# Editing an antibody Fv against a cyanobacterial ATPase

The target is an ATPase from Cyanophyceae, possibly a single domain of it: MDVNEVLQFVDRLVFEQTGKHLDDVQKAIVEGTWQRQTYDNIAHECHVNKNYASDVGAELWQLLSQALGEDIKKTNFRSTLERVYIESSCLSRLSKLF

The starting Fv, numbered sequentially along each chain: VH: QVQLVQSGAEVKKPGASVKVSCKASGYFILTSPFHWVRQAPGQGLEYMGWIRPLNGKTNYAQKFQGRVTMTRDTSISTVYMEVRRLRSDDTAVYYCATLGNFLKVWGQGTLVTVSS VL: DIVMTQSPSSLSASVGDRVTITCRASQNINDMLHWYQHEPGKAPKLLIYAADQLEGGVTSRFSGSGSGTDFTLTISTLQPEDFATYYCLQSYSSIPTFGGGTKVDIK

This is the structural model for those sequences.
């Protein structure tokens, strides 16, 4: 899956949990984490403090963990989403056939 | 557009079990939880619990712990809710709902009548 | 469990009236409060999500406000089709809970 698909998938999960879409800092964290960037790099790119970016990231991982029923953190975000996305796409196609 | 179609009305005796199905069609979202809600005659809406179809994880309201089981069959886009050891006060319309934690899409409801 | 206290439990009003219904949560639920309309014989219908967001396709006569513990649903100009029971739902905790409902009777 490419980064745009990741953003759409994460945005859907967050919206289903909170009724709100990703903001710009959250999008930057999703993109940067997918590309294996550090919070230092992400914070620099979106002109925020590193600690703020880290706090927003922690809240985001907690929301995603609740949405998927799995423990998600920065270090396992990409591998977990790749697995879940494939599973969801597969089951979605079977559902549509019925 | 997601649509939820539930199984038909059931009449049961006290002590029996009932299993209500909820089939999703249209744009299916496996990561969204499916919620179960009931309304007894003359009463308000009562939240029962949820299931995530993707991984089968469940959470039940305390009142229903030990008597309710929620399952899924993703091959037919269906979730189930079973109530065991039925009592007369389990007579209600049972609803499934989904699309997020704000229950945007609802099934038509299933009347379960428990009478001696 | 988070207790949702909804008031009034019932009311009677005329077509054209402004109606307000309140929900109070037993603890802070941020803005994770949703409003439903329920007519006999039909499934509940989502009106407002996340305290103040109007669901698509819902008439703008409905509005929501509040955060924390105190929330309000307002019907600006009551219409005959607004005869129903209204419920709030909190989704802040792992197990959501409904308010007791408010039955709105049209005079």
């Amino acid at each position: 899956m490419d980064v745009n698909e990741v953003l759409q998938f994460v945005d859907r999960l967050v919206f289903e949990q909170t009724g709100k879409h990703l903001d710009d800092v959250q999008k930057a964290i999703v993109e940067g984490t997918w590309q294996r960037q550090t919070y230092d790099n992400i914070a620099h790119e979106c002109h925020v403090n590193k600690n703020y970016a880290s706090d927003v990231g922690a809240e985001l991982w907690q929301l995603l963990s609740q949405a998927l029923g799995e423990d998600i953190k920065k270090t396992n975000f990409r591998s977990t989403l790749e697995r879940v996305y494939i599973e969801s796409s597969c089951l979605s196609r079977l559902s549509k056939l019925f | 557009q997601v649509q939820l179609v539930q199984s038909g009305a059931e009449v049961k005796k006290p002590g029996a079990s009932v299993k209500v199905s909820c089939k999703a069609s249209g744009y299916f979202i496996l990561t969204s939880p499916f919620h179960w809600v009931r309304q007894a005659p003359g009463q308000g809406l009562e939240y029962m619990g949820w299931i995530r179809p993707l991984n089968g994880k469940t959470n039940y309201a305390q009142k229903f712990q030990g008597r309710v089981t929620m399952t899924r069959d993703t091959s037919i886009s269906t979730v189930y809710m079973e109530v065991r050891r039925l009592r007369s006060d389990d007579t209600a319309v049972y609803y499934c709902a989904t699309l997020g934690n704000f229950l945007k899409v609802w099934g038509q409801g299933t009347l379960v009548t428990v009478s001696s | 469990d988070i207790v949702m206290t909804q008031s009034p439990s019932s009311l009677s009003a005329s077509v054209g009236d402004r109606v307000t219904i309140t929900c109070r949560a037993s603890q802070n639920i941020n803005d994770m409060l949703h409003w439903y309309q329920h007519e006999p014989g039909k499934a509940p219908k989502l009106l407002i999500y996340a305290a103040d967001q109007l669901e698509g396709g819902v008439t703008s006569r409905f509005s929501g406000s509040g955060s924390g513990t105190d929330f309000t649903l307002t019907i600006s100009t009551l219409q005959p089709e607004d005869f129903a029971t209204y419920y709030c739902l909190q989704s802040y905790s792992s197990i959501p809970t409904f308010g007791g409902g408010t039955k709105v009777d049209i005079k």

All structures and outcomes here are computed predictions, not measurements, and real binding may differ.

## Step 1

What does heavy-chain G100->N, in CDR-H3, do to the starting design?

Prediction: The variant underperforms in silico. G100 only grazes target E16, and with asparagine the Fv cannot be placed reliably. The loop may need glycine's small size or backbone freedom. The starting design remains the template, the best design so far and the basis for the next edit.

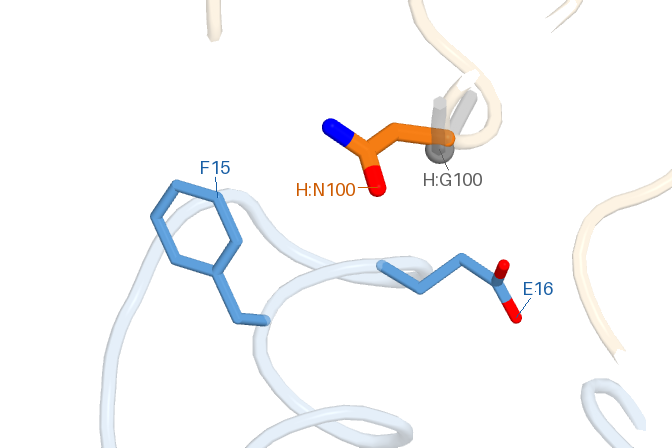
Heavy-chain G100->N with target F15 and E16, showing the old side chain in gray, the new one in orange and target residues in blue. In every panel, a dashed line is a polar contact in that particular model; only those that persist from model to model count as bonds in the text.

## Step 2

How does light-chain D31->V, in CDR-L1, fare?

Prediction: It is predicted to diminish binding sharply. D31 forms a salt bridge with target K20, which uncharged valine cannot make. No dependable pose emerges, suggesting that this charge pair helps anchor the light chain. The template keeps D31.

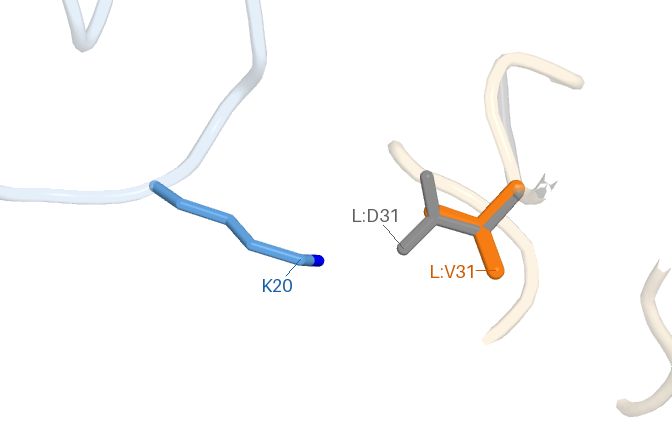
Light-chain D31->V, overlaid on the template's pose, with target K20.

## Step 3

What follows from heavy-chain R52->L, in CDR-H2?

Prediction: The Fv is predicted to bind more tightly, and it becomes the template. Arginine rests against target A67 and hydrogen-bonds to the backbone of Q66 and A67, whereas leucine lies against target L68. The pose shifts: heavy-chain F28 gains backbone-to-backbone hydrogen bonds with target L94 and K96, and heavy-chain L30 meets target S95. The benefit may come from pairing two hydrophobic leucines, from the new seating, or both.

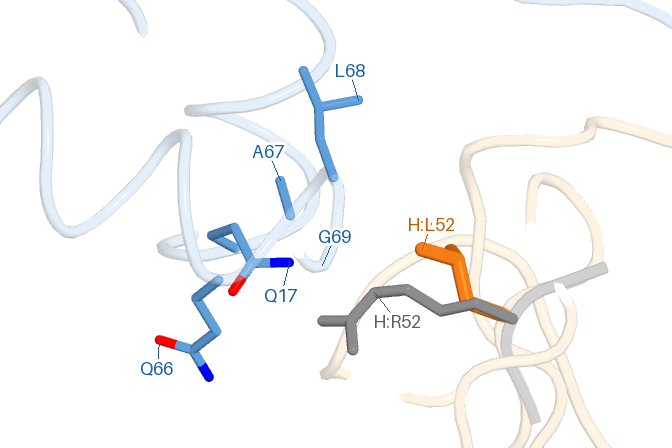
Heavy-chain R52->L with target Q66, A67 and L68.

## Step 4

How does heavy-chain T31->H, in CDR-H1, compare with the template?

Prediction: This variant is predicted to bind more weakly, so T31 stays. Threonine nestles against target F9, L13 and L68 and hydrogen-bonds to the L97 backbone. Histidine keeps only F9 and L13 and adds a hydrogen bond to target E16. Meanwhile, heavy-chain S32 loses its bond to E16, and heavy-chain F28 its bond to target L94. The larger ring seems to unsettle its neighbors.

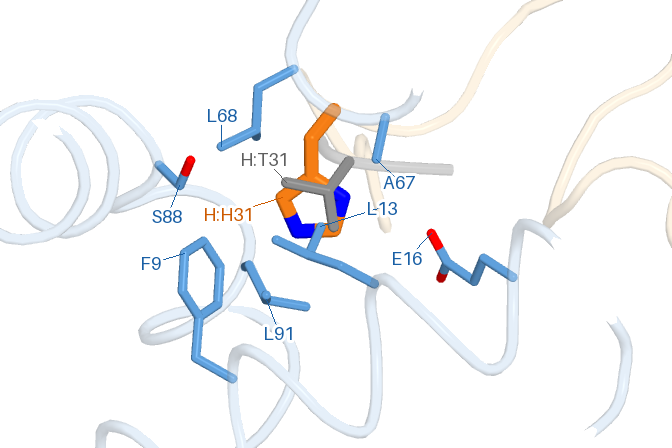
Heavy-chain T31->H with target F9, L13, E16 and L68.

## Step 5

What happens with heavy-chain S32->G, in CDR-H1?

Prediction: The edit is predicted to diminish binding and is dropped. Serine's hydroxyl hydrogen-bonds to target E16, which glycine hardly reaches. The Fv shifts, gaining contacts with target E87, L91 and S92, but heavy-chain F28 loses its backbone bonds to target L94 and K96, and heavy-chain L30 leaves target S88. The hydroxyl probably helps position the loop.

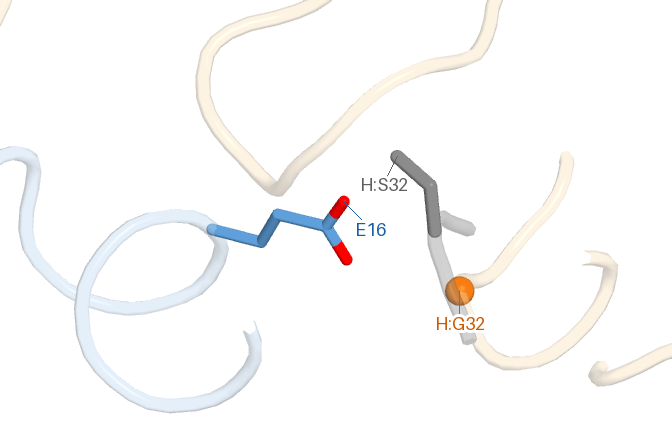
Heavy-chain S32->G with target E16.

## Step 6

What is the effect of heavy-chain N55->Y, in CDR-H2?

Prediction: Computed binding is about the same, and N55 stays. Asparagine hydrogen-bonds to the backbone of target L68. Tyrosine instead bonds to target R83 and E87 and leans on E87, while heavy-chain F28 loses its backbone bond to target L94. The gains and losses appear to cancel.

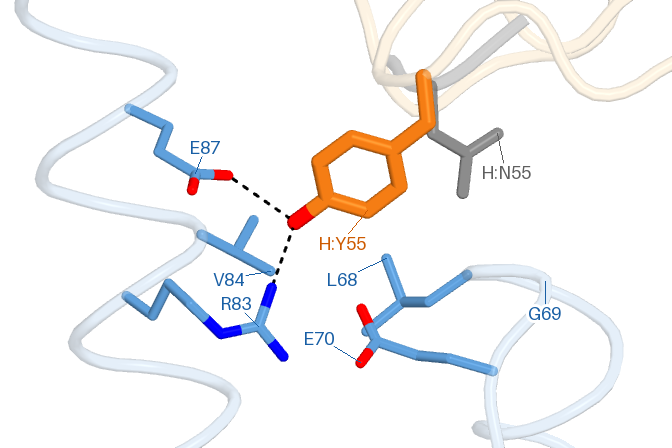
Heavy-chain N55->Y with target L68, R83 and E87.

## Step 7

How does the template respond to heavy-chain L54->R, in CDR-H2?

Prediction: The edit is predicted to boost binding and joins the template. Arginine preserves leucine's contact with target V84, adding salt bridges to E70 and E87 and a hydrogen bond to the L68 backbone. Its long stem can pack while its charged tip reaches the acids, which apparently outweighs repulsion from nearby target R83.

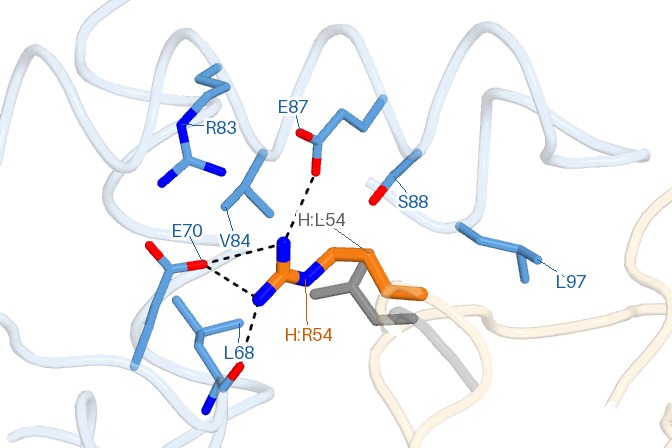
Heavy-chain L54->R with target L68, E70, R83, V84 and E87.

## Step 8

What comes of light-chain M32->L, in CDR-L1?

Prediction: The variant matches the template in silico and is not adopted. Both side chains sit against target T18, so these similar hydrophobic residues seem interchangeable. An added contact between heavy-chain F102 and target G19 brings no evident advantage.

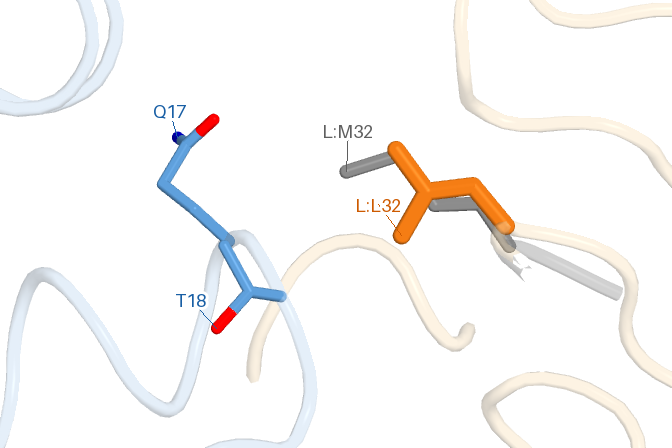
Light-chain M32->L with target Q17 and T18.

## Step 9

How does heavy-chain Y27->I, in CDR-H1, turn out?

Prediction: It underperforms in silico, so Y27 remains. Tyrosine just brushes target L94, and isoleucine has no lasting target contact, although heavy-chain T74 gains a backbone hydrogen bond to target S95. These small contact changes do not explain the result.

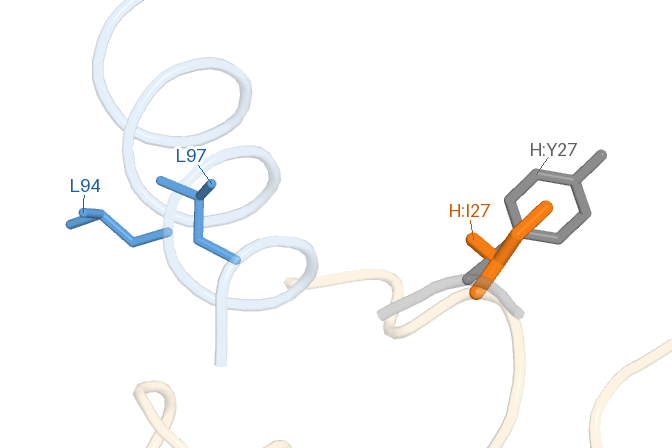
Heavy-chain Y27->I with target L94 and L97.

## Step 10

What does light-chain Q53->R do in CDR-L2?

Prediction: The Fv is predicted to bind more weakly, and the template is unchanged. Glutamine makes no consistent contact. Arginine hydrogen-bonds to the backbone of target G19 and lies along K20, bringing like charges together. That repulsion may cost more than the new contacts return.

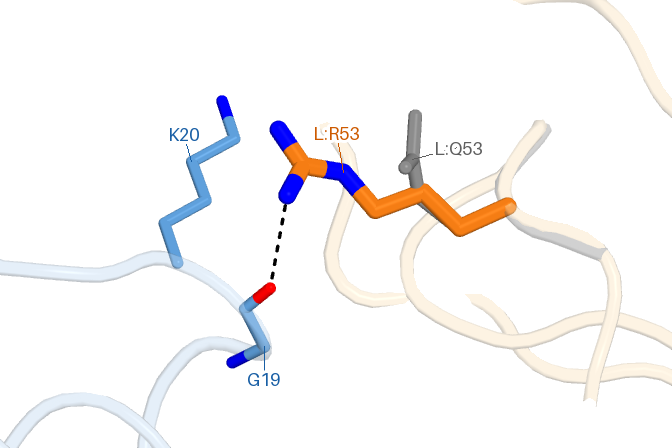
Light-chain Q53->R with target G19 and K20.

## Step 11

What happens when heavy-chain I29->F and S32->R (CDR-H1), heavy-chain K57->H (CDR-H2) and light-chain A50->Y (CDR-L2) are combined?

Prediction: The set is predicted to diminish binding greatly and is discarded. In the template, S32 bonds to target E16 and K57 rests on target G69, while I29 skims target R12 and L97, and A50 skims target T18 and G19. The variant has no trustworthy pose. Crowding by bulkier side chains is plausible, but no single edit can be blamed.

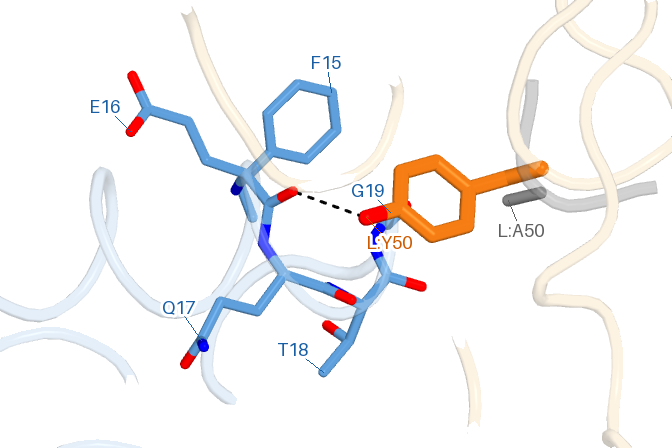
Light-chain A50->Y with target F15, T18 and G19.

## Step 12

How do heavy-chain F28->Y, L30->Y and P33->K (CDR-H1) fare together with light-chain N30->K (CDR-L1)?

Prediction: The combination outperforms the template in silico and replaces it. Y30 retains leucine's contacts with target S88 and L91, and also packs against and hydrogen-bonds to E87, as suits a ring tipped with a hydroxyl. K33 trades proline's faint contact with target E16 for faint ones with Q17 and Q66. Heavy-chain position 28 and light-chain position 30 have no stable target contact just before or after this step.

Elsewhere in the heavy chain, R54 settles against target L68, N55 gains a bond to the backbone of target G69, and N101 switches its bond from the side chain of target Q17 to its backbone. Y30 is a plausible contributor, but its share cannot be separated from the others.

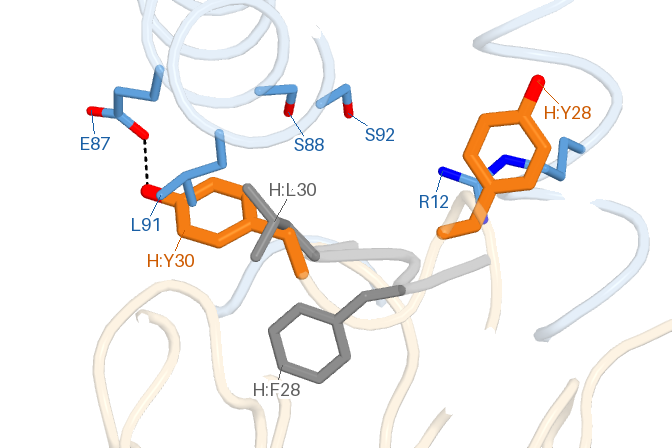
Heavy-chain L30->Y and F28->Y with target E87, S88, L91 and S92.

## Step 13

What results from heavy-chain T31->L and S32->N (CDR-H1) plus heavy-chain N55->L and K57->H (CDR-H2)?

Prediction: This Fv is predicted to bind more weakly and is set aside. L31 keeps target F9 but loses threonine's contact with L68 and bond to R12. N32 only grazes target R12 and E16, both hydrogen-bond partners of serine. L55 touches target G69 without asparagine's bonds to the L68 and G69 backbone, while H57 keeps lysine's G69 contact and adds a bond to that backbone. Heavy-chain R54 and F102 also lose packing against target L68 and E16, respectively. The thinner hydrogen-bond network may be responsible, though no edit is isolated.

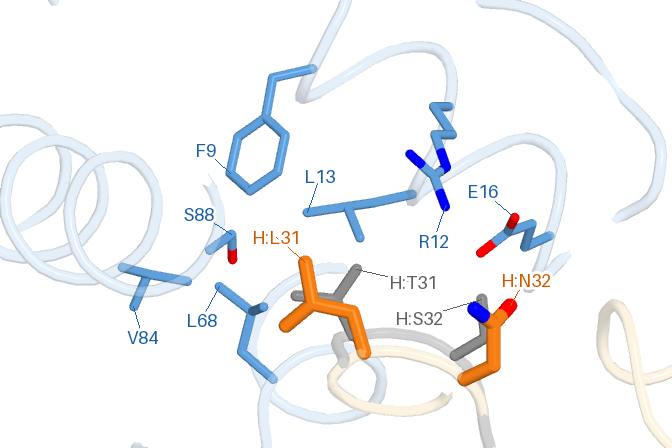
Heavy-chain T31->L and S32->N with target F9, R12, E16 and L68.

## Step 14

How does light-chain Q53->R, in CDR-L2, behave on the current template?

Prediction: Modelled binding hardly changes, and Q53 stays. Glutamine still has no steady partner. Arginine again lies against target K20, now without the G19 bond or the close approach of like charges. Less repulsion may explain the difference from step 10.

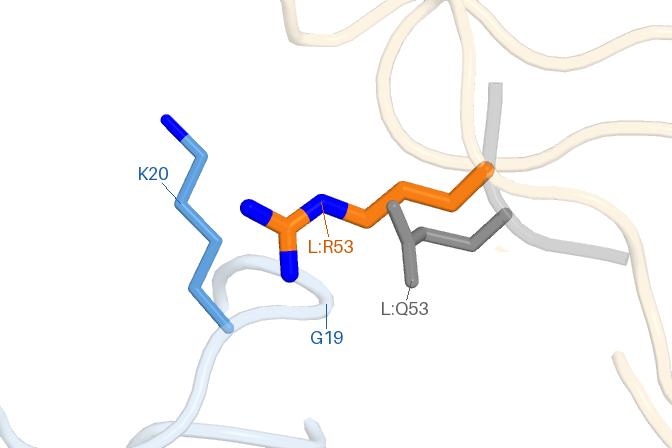
Light-chain Q53->R with target G19 and K20.

## Step 15

What does light-chain M32->L, in CDR-L1, do on this template?

Prediction: The two designs perform alike in silico, so M32 is retained. Leucine sits against target T18, which methionine now only brushes. As in step 8, the choice seems to matter little.

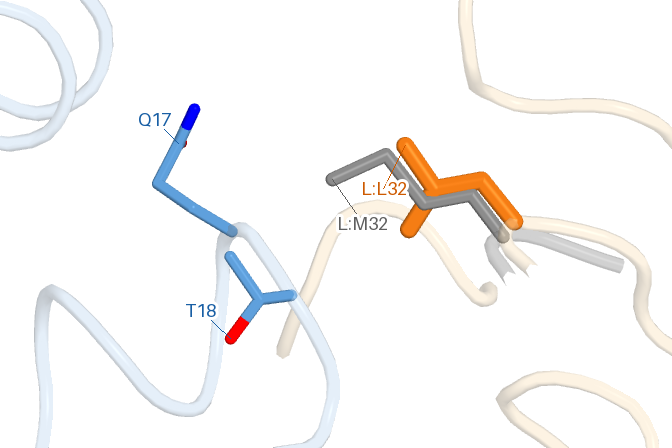
Light-chain M32->L with target Q17 and T18.

## Step 16

What is the joint effect of heavy-chain Y27->K and S32->P (CDR-H1), heavy-chain L52->M (CDR-H2) and light-chain A50->L (CDR-L2)?

Prediction: The variant underperforms by a wide margin in silico, and the template stands. Beforehand, S32 bonds to target R12 and E16, L52 lies against target L68, A50 skims target T18 and G19, and Y27 has no persistent contact. Afterward, the Fv's placement is uncertain. Proline removes the hydroxyl and constrains the backbone, a possible cause, but any of the edits could contribute.

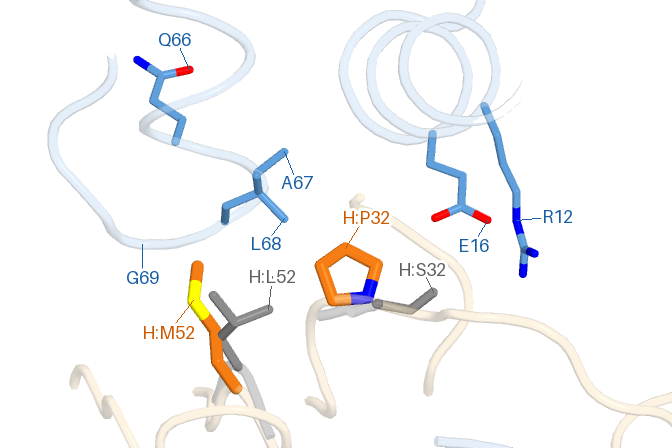
Heavy-chain L52->M and S32->P with target R12, E16 and L68.

## What does this target want from a binder?

The best design is the template from step 12, predicted to bind far more tightly than the start, with a confidently modelled interface. It carries heavy-chain F28->Y, L30->Y, P33->K, R52->L and L54->R, plus light-chain N30->K.

Its sequence: VH: QVQLVQSGAEVKKPGASVKVSCKASGYYIYTSKFHWVRQAPGQGLEYMGWILPRNGKTNYAQKFQGRVTMTRDTSISTVYMEVRRLRSDDTAVYYCATLGNFLKVWGQGTLVTVSS VL: DIVMTQSPSSLSASVGDRVTITCRASQNIKDMLHWYQHEPGKAPKLLIYAADQLEGGVTSRFSGSGSGTDFTLTISTLQPEDFATYYCLQSYSSIPTFGGGTKVDIK

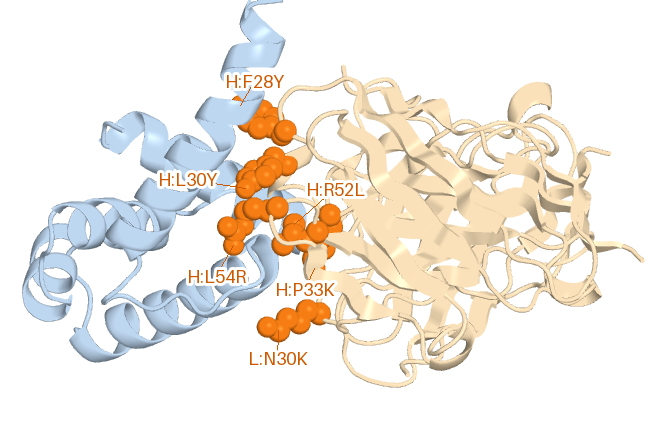
The final complex, with the target in pale blue, the binder in pale orange and side chains that differ from the start as orange spheres.

In heavy-chain CDR-H2, the predictions favor hydrophobic L52 against target L68 and long, positive R54 reaching target E70 and E87, each supported by a single edit. In CDR-H1, they favor small hydroxyl-bearing residues: T31 beside target F9 and L68, and S32 bonding to target R12 and E16. Heavy-chain Y30 fits against target E87, S88 and L91, though its support comes from a combined step.

Around target F15 to K20, heavy-chain N101 supplies hydrogen bonds, and aromatic heavy-chain F102 and light-chain Y49 cover F15 and G19, although none of these is varied. Here the predictions favor acidic light-chain D31 opposite target K20 and glycine at heavy-chain position 100.

They disfavor removing that salt bridge, enlarging heavy-chain T31, stripping the hydroxyl from heavy-chain S32, or replacing heavy-chain Y27 with isoleucine. Arginine at light-chain position 53 is neutral at best, a reminder that extra contacts alone do not ensure tighter predicted binding.